# Reshaping a helical minibinder against a GNAT family acetyltransferase

The target is a GNAT family acetyltransferase: MRIRSFDVADTEPVVALWRAAGLVVPWNDPYRDIERKLTVQPELFLVAVAGDDDAVVGTAMVGYEGHRGWVNYLAVDAAHRGGGLGARLMAEAERLLLERGCPKLNLQVRSTNTAVIEWYRRLGYELDGAVGLGKRLIPDGPRPGHDAAAPRPAADAAE

The starting design is a 76-residue minibinder: MSLKEQVIQEYRDFLAIAKEGAKEDLGFQNFVDRAEEGIEYMQAHDLTDDELRVFRAQLNEDISNFYKAKPEIAKQ

A model of the two together, with the target as the first chain:
Amino acid sequence: MRIRSFDVADTEPVVALWRAAGLVVPWNDPYRDIERKLTVQPELFLVAVAGDDDAVVGTAMVGYEGHRGWVNYLAVDAAHRGGGLGARLMAEAERLLLERGCPKLNLQVRSTNTAVIEWYRRLGYELDGAVGLGKRLIPDGPRPGHDAAAPRPAADAAE
Amino acid sequence: MSLKEQVIQEYRDFLAIAKEGAKEDLGFQNFVDRAEEGIEYMQAHDLTDDELRVFRAQLNEDISNFYKAKPEIAKQ
């Protein structure tokens, strides 16, 4: 099992993983999210692959906006959960961001997800005492006869 | 009841099931989150019937994926 940058050939396996992991919502479009990420630090869009066929078993969408690092779309295939792959993806995100001089890595988790918050705390993440605010600038919203849009979740759940 | 009310109730029904699954496997918390977010979104926005059917389709996909990963619940 190894972690590498996303390649365009990974698109369908990655979207399938996100759907299987419950990371898709009607008001987002995972294909547009991938297309946008490919224009902004695509080398930080991580995939984990396993086996002889390099099957995609995990993702982390990492970004550095010049002030803070961010992780979205942290996903681990159901059959590979519990083996520390989520922590390995976060560790690689931290390494790549540190290499770029990034001083802090942020993420968001729904406030009701106590177990997920505790998982991140065991990795050294702390609550900021702030609330997240967002404004939709491009409506990827629900469209009849189209696959349901994938969200960029407010916080990626870890396994 | 309206289509909006029907779809929200379908989301609430799945939310209850997903919460039980998440007690055993933290990886199922995403399904809880998506169901809660879907309900909040539908309550906060005026959606057309076609848009509500997109929400229903996404819920049905999430239900399918949830039971693929946790088949013992599907037998009940």
């Amino acid at each position: 099992m190894r972690i590498r940058s996303f390649d365009v050939a990974d698109t369908e396996p990655v979207v399938a993983l996100w759907r299987a992991a419950g990371l898709v919502v009607p008001w987002n479009d995972p294909y547009r999210d991938i297309e946008r990420k490919l224009t902004v630090q695509p080398e930080l869009f991580l995939v984990a692959v396993a086996g002889d066929d390099d099957a995609v078993v995990g993702t982390a969408m990492v970004g550095y906006e010049g002030h803070r690092g961010w992780v979205n779309y942290l996903a681990v295939d159901a059959a590979h959960r519990g083996g520390g792959l989520g922590a390995r993806l976060m560790a690689e995100a931290e390494r790549l961001l540190l290499e770029r001089g990034c001083p802090k890595l942020n993420l968001q988790v729904r406030s009701t997800n106590t177990a997920v918050i505790e998982w991140y705390r065991r990795l050294g993440y702390e609550l900021d005492g702030a609330v997240g605010l967002g404004k939709r600038l491009i409506p990827d919203g629900p469209r009849p006869g189209h696959d349901a849009a994938a969200p960029r979740p407010a916080a990626d759940a870890a396994e | 009841m309206s289509l909006k009310e029907q779809v929200i109730q379908e989301y609430r029904d799945f939310l209850a099931i997903a919460k039980e699954g998440a007690k055993e496997d933290l990886g199922f918390q995403n399904f809880v989150d998506r169901a809660e977010e879907g309900i909040e979104y539908m309550q906060a926005h005026d959606l057309t019937d076609d848009e509500l059917r997109v929400f229903r389709a996404q819920l049905n996909e999430d239900i399918s994926n949830f039971y693929k990963a946790k088949p013992e619940i599907a037998k009940q």

Every complex described here is a computed model, and every outcome is a prediction rather than a measurement.

The site consists largely of loops. The target's stretch from Ala21 to Trp27 offers nonpolar side chains and exposed backbone, which hydrogen-bonds with Asn30 and Arg34 on the binder's second helix. That helix also meets target Asn113, Ala115 and Val116, and gathers Glu36, Glu37 and Glu40 around target Arg110. The binder's third helix runs from target Pro142 and Pro144 past Pro26 to Arg19.

Each trial changes the incumbent, the best design so far, and is compared with it. All changes are to the binder.

## Trial 1: p.Phe31Trp/p.Phe55Gln/p.Glu61Asp

Together, these changes are predicted to be strongly deleterious. In the incumbent, Phe31 rests on target Ala21 and Gly22, Phe55 meets target Pro26, Trp27 and Pro142, and Glu61 forms a salt bridge with target Arg19. A larger ring, a lost ring and a shorter acid could each disturb that fit, but the variant has no reliable placement to inspect.

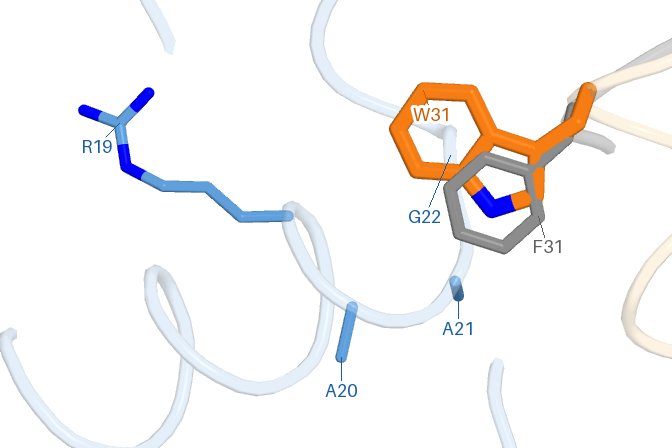
The p.Phe31Trp change near target Ala21 and Gly22, with the old side chain gray, the new one orange and target residues blue. Only one of the repeated predictions is pictured each time, with dashes for its possible hydrogen bonds; the description keeps to bonds found in a majority of the models.

## Trial 2: p.Phe55Asn

Asparagine at position 55 is predicted to be deleterious. It gives up the ring's contacts with target Pro26, Trp27 and Pro142 and touches Pro144 instead. The binder shifts, and its Tyr41 also leaves target Trp27. Aromatic rings stack well against proline and tryptophan, and a small polar amide probably cannot hold that arrangement.

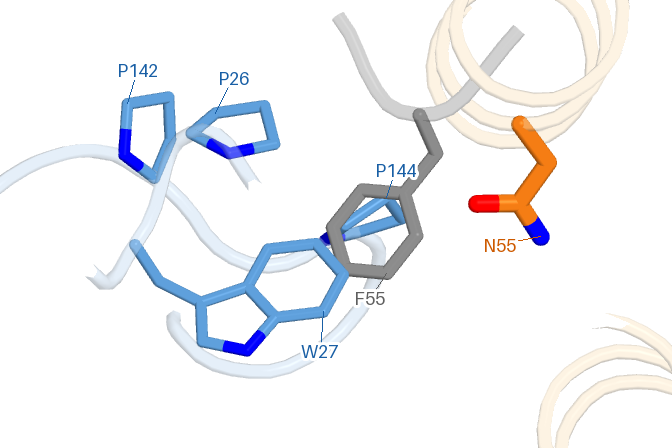
The p.Phe55Asn change with target Pro26, Trp27, Pro142 and Pro144.

## Trial 3: p.Asp33Tyr

The prediction for this second-helix change is strongly deleterious. Binder Asp33 lies against target Arg110 and hydrogen-bonds to Asn113, whereas the tyrosine variant cannot be placed with confidence. A compact acid likely suits this polar, positively charged spot better than a bulky ring.

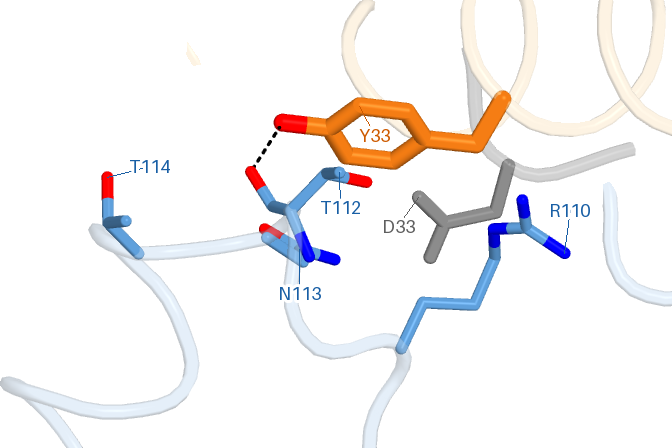
The p.Asp33Tyr change beside target Arg110 and Asn113.

## Trial 4: p.Asp25Gln

This loop change is predicted to be deleterious. Both side chains only graze target Arg81, so the contacts do not explain the result. Losing a negative charge near that arginine may contribute.

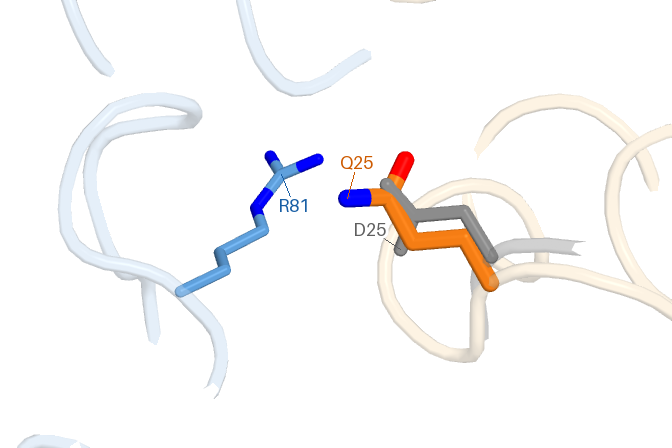
The p.Asp25Gln change with target Arg81.

## Trial 5: p.Asn30Met/p.Tyr41Leu/p.Phe55Trp

A strongly deleterious effect is predicted for this trio, and no dependable complex emerges. Methionine cannot reproduce Asn30's hydrogen bond to the backbone of target Ala21, leucine removes a ring from beside target Trp27, and tryptophan may crowd Phe55's niche. Their separate effects are unknown.

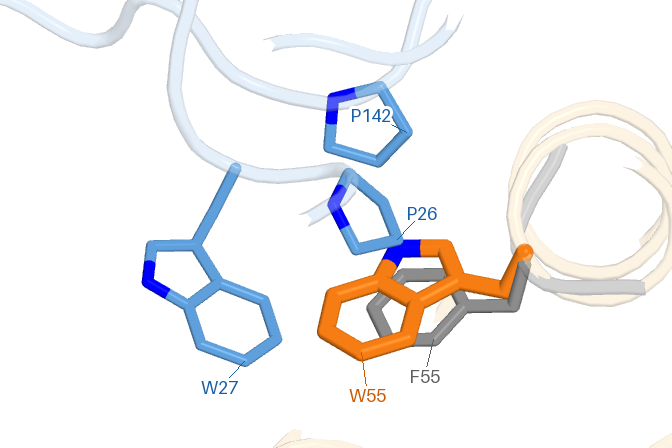
The p.Phe55Trp change, laid onto the earlier design's pose, with target Pro26, Trp27 and Pro142.

## Trial 6: p.Phe55Val

Valine here is predicted to be strongly deleterious. The model no longer settles on a binding arrangement. Though nonpolar, valine is short and branched, which suggests that spanning target Pro26, Trp27 and Pro142 takes phenylalanine's reach and flat shape as well as its hydrophobicity.

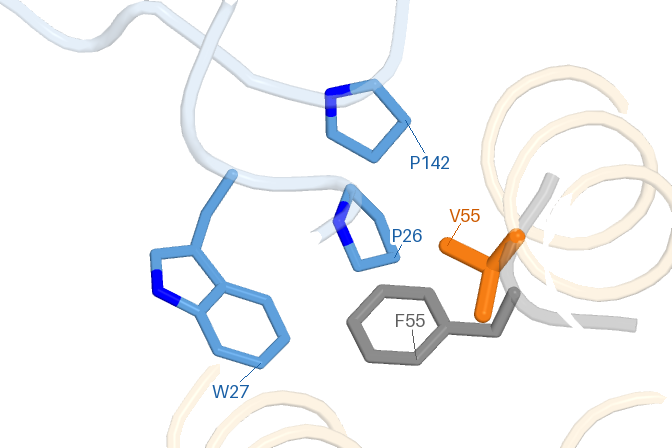
The p.Phe55Val change with target Pro26, Trp27 and Pro142.

## Trial 7: p.Leu26Glu/p.Gln29Phe/p.Gln58Glu

This combination is predicted to be strongly deleterious, leaving the binder's position uncertain. In the incumbent, Leu26 covers target Ala115 and Val116, Gln29 hydrogen-bonds to target Asn113, and Gln58 lies on target Val24 and Pro26. Placing charges against nonpolar patches could be costly, as could losing the hydrogen bond.

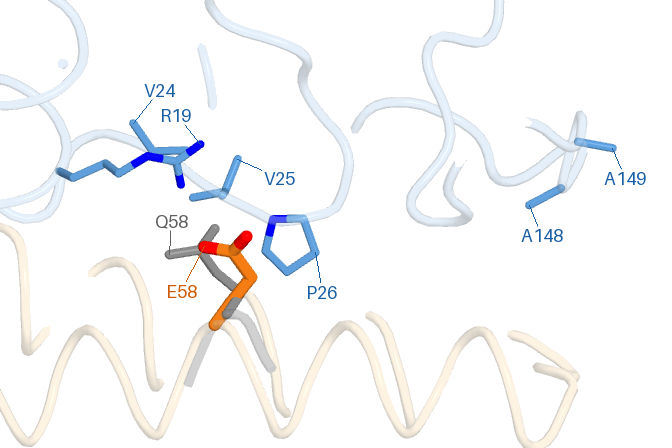
The p.Gln58Glu change near target Arg19, Val24 and Pro26.

## Trial 8: p.Gly27Phe

Phenylalanine at position 27 is predicted to be strongly beneficial, and this variant becomes the incumbent. Glycine, near the start of the second helix, scarcely reaches target Arg81. The new ring sits against target Ala21, Ala78 and Arg81, plausibly filling unused space between the alanine methyl groups and the long arginine side chain. Target Arg81 also gains a contact with binder Asp25 and a hydrogen bond to the backbone of binder Ala69.

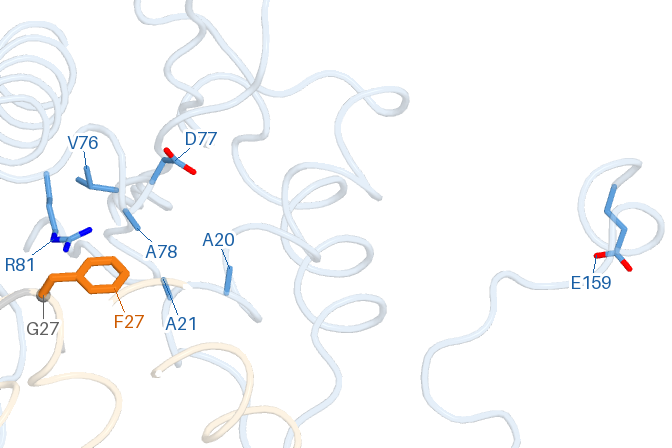
The p.Gly27Phe change among target Ala21, Ala78 and Arg81.

## Trial 9: p.Leu26Pro/p.Phe28Tyr/p.Glu61Arg

The predicted effect is strongly deleterious, with no trustworthy docking. Proline replaces a leucine that now touches target Ala115, Val116 and Trp119, while arginine turns the salt bridge with target Arg19 into a possible repulsion. Binder Phe28 only brushes target Arg81, but its change cannot be ruled out as a cause.

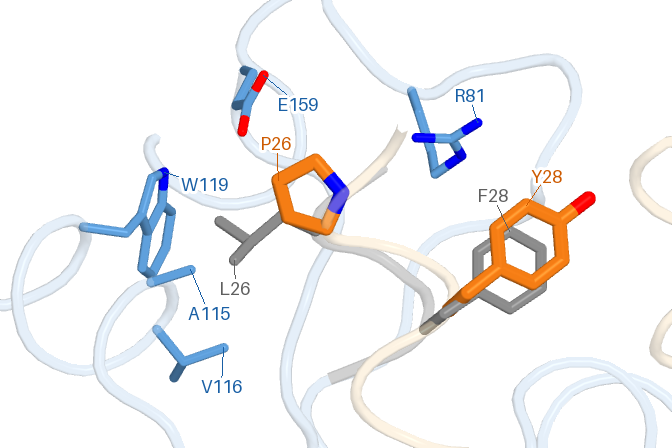
The p.Leu26Pro/p.Phe28Tyr changes with target Arg81, Ala115, Val116 and Trp119.

## Trial 10: p.Ala69Tyr

This third-helix change is predicted to be strongly deleterious. Tyrosine touches target Ala78, and the position's backbone hydrogen bond to target Arg81 disappears. That exchange hardly explains so large an effect, though the ring may crowd a patch already occupied by binder Phe27.

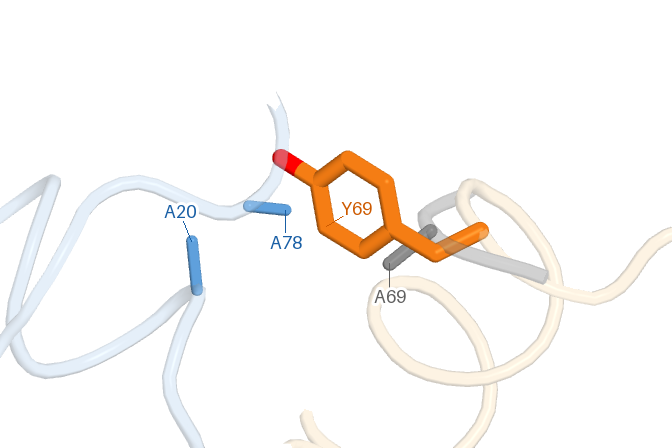
The p.Ala69Tyr change near target Ala20 and Ala78.

## Trial 11: p.Glu20Ala

Alanine at binder position 20 is predicted to be neutral, so the incumbent stays. Neither side chain makes steady contact with the target from this spot on the first helix.

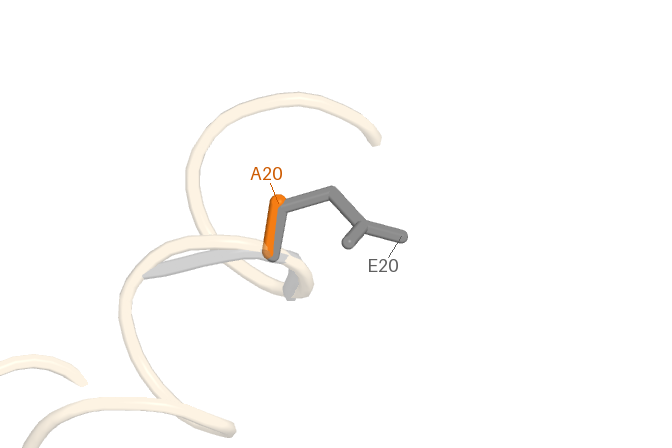
The p.Glu20Ala change, with no target residue close enough to draw.

## Trial 12: p.Phe31Ser/p.Arg34Gln/p.Glu51Ile

These changes are predicted to be strongly deleterious, and the resulting complex is uncertain. The incumbent's Phe31 and Arg34 together cover target Ala21 through Leu23, with Arg34 hydrogen-bonding to the backbone of target Gly22. Shorter side chains may loosen that grip, while isoleucine alters Glu51's contact with target Pro142.

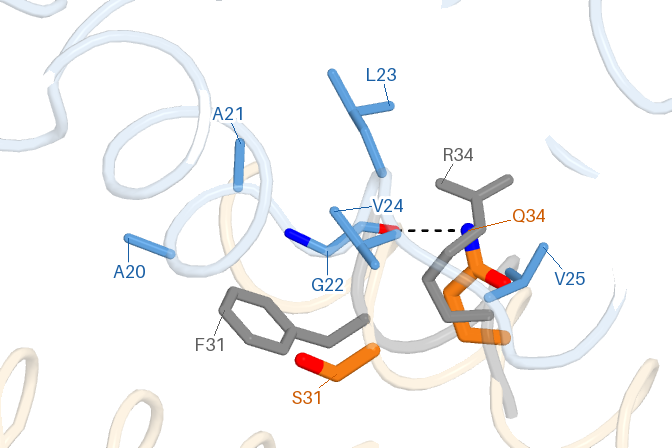
The p.Phe31Ser/p.Arg34Gln changes along target Ala20 through Val25.

## Trial 13: p.Gln29Tyr

The prediction is neutral, and the change is not kept. Tyrosine loses glutamine's hydrogen bond to target Asn113 but still touches Asn113 and Val116, and adds Ala115. Binder Glu36 gains a hydrogen bond to target Thr112, so gains and losses may cancel.

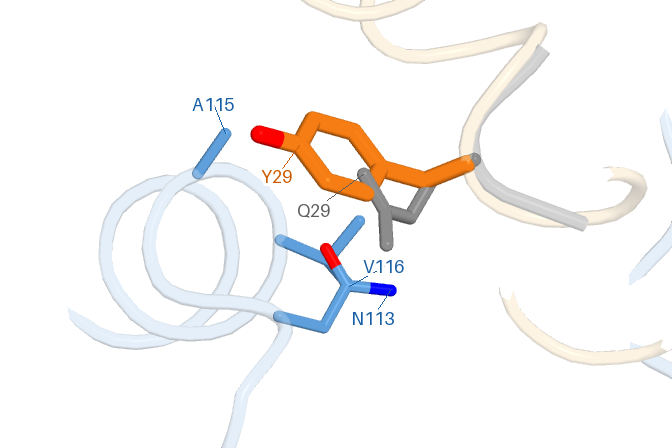
The p.Gln29Tyr change with target Asn113, Ala115 and Val116.

## Trial 14: p.Asn30Tyr/p.Glu51Phe/p.Val54Glu

This set is predicted to be strongly deleterious and yields no convincing placement. It replaces the small amide bonded to target Ala21's backbone, adds a ring beside target Pro142, and puts a charge where Val54 meets that same proline. Any of these could be responsible.

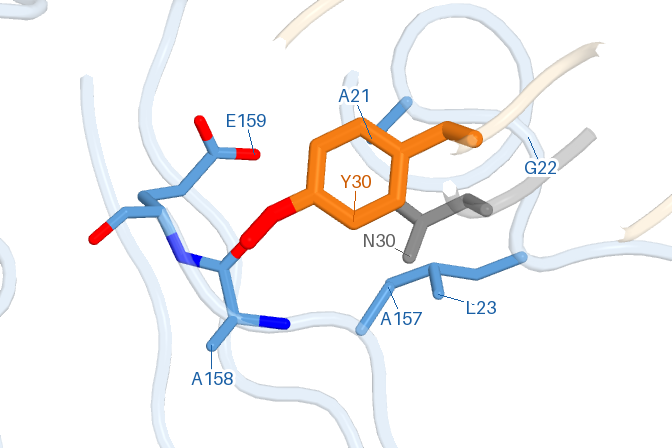
The p.Asn30Tyr change near target Ala21, Gly22 and Leu23.

## Trial 15: p.Leu26Gly/p.Phe27Asn/p.Ala69Thr

A strongly deleterious outcome is predicted, with no clear binding mode. Glycine removes the side chain covering target Ala115, Val116 and Trp119, and asparagine replaces the ring against target Ala21, Ala78 and Arg81. Lost nonpolar packing is a plausible cause, though threonine near target Arg81 may also matter.

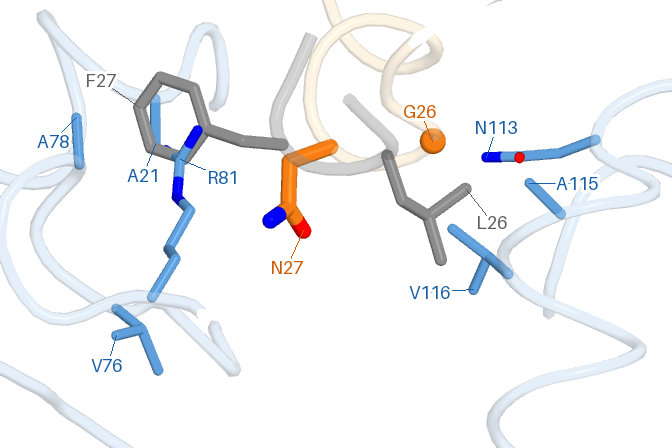
The p.Leu26Gly/p.Phe27Asn changes with target Ala21, Ala78, Arg81, Ala115 and Val116.

## Trial 16: p.Glu20Ala/p.Gln29Glu/p.Pro71Glu

Together, these changes are predicted to be beneficial, and all three join Phe27 in the new incumbent. Glu29 touches target Asn113, Ala115 and Val116 without glutamine's hydrogen bond, while binder positions 20 and 71 make no steady target contact before or after. Elsewhere, binder Glu36 gains a hydrogen bond to target Thr112, binder Glu72 reaches target Ala78 and Ala79, and binder Ala69 loses its bond to target Arg81.

Removing a helix-disrupting proline may help the end of the third helix settle against the target. That would fit the neutral results for p.Glu20Ala alone and for p.Gln29Tyr, which makes similar contacts to Glu29, but no single change can be credited.

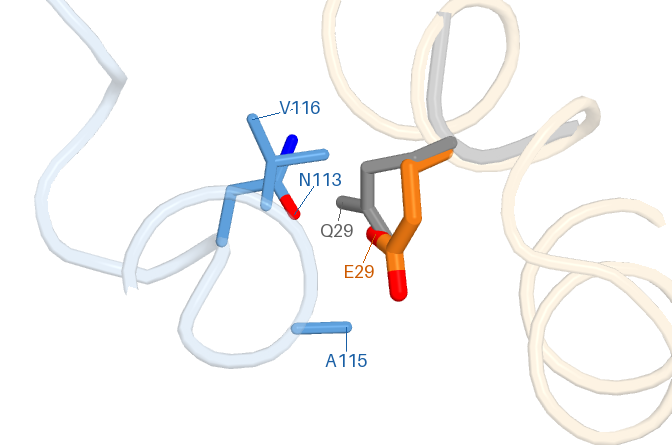
The p.Gln29Glu change with target Asn113, Ala115 and Val116.

## Trial 17: p.Asn30Trp

Tryptophan at position 30 is predicted to be strongly deleterious. Asn30 fits against target Gly22 and Leu23 while hydrogen-bonding to Ala21's backbone, and the variant cannot be reliably positioned. Along with the methionine and tyrosine combinations, this suggests a tight space suited to a small polar side chain.

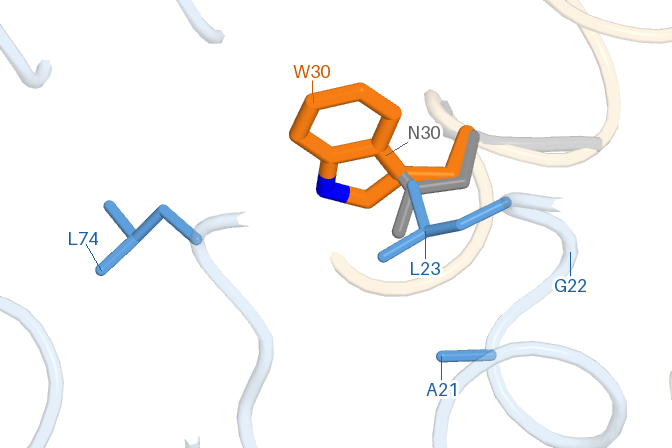
The p.Asn30Trp change, laid onto the earlier design's pose, with target Ala21, Gly22 and Leu23.

## The final design and what the target wants

The best design comes from trial 16 and carries p.Glu20Ala/p.Gly27Phe/p.Gln29Glu/p.Pro71Glu. It is predicted to be far better than the start, with a confidently modeled interface.

Its sequence is: MSLKEQVIQEYRDFLAIAKAGAKEDLFFENFVDRAEEGIEYMQAHDLTDDELRVFRAQLNEDISNFYKAKEEIAKQ

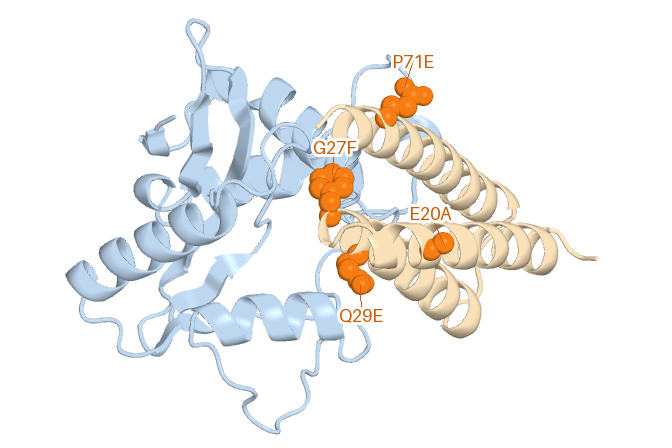
The final complex, with the target pale blue, the binder pale orange and side chains that differ from the start as orange spheres.

The predictions favor a phenylalanine at binder position 27, against target Ala21, Ala78 and Arg81, and another at 55, against target Pro26, Trp27 and Pro142. They also favor compact polar residues on the binder: Asn30 at target Ala21's backbone, Asp33 beside target Arg110 and Asn113, and Asp25, which ends up in a salt bridge with target Arg81.

Evidence from combined changes is weaker, but supports keeping the binder's nonpolar Leu26 and Phe31, hydrogen-bonding Arg34 and acidic Glu61, and adopting Ala20, Glu29 and Glu71 as a set. The glutamates around target Arg110 form modeled salt bridges but go untested.

The predictions argue against bulky rings at binder positions 30, 33 and 69, shrinking Phe55, and, more tentatively, adding charge at positions 26, 54 and 58, which face nonpolar patches of the target.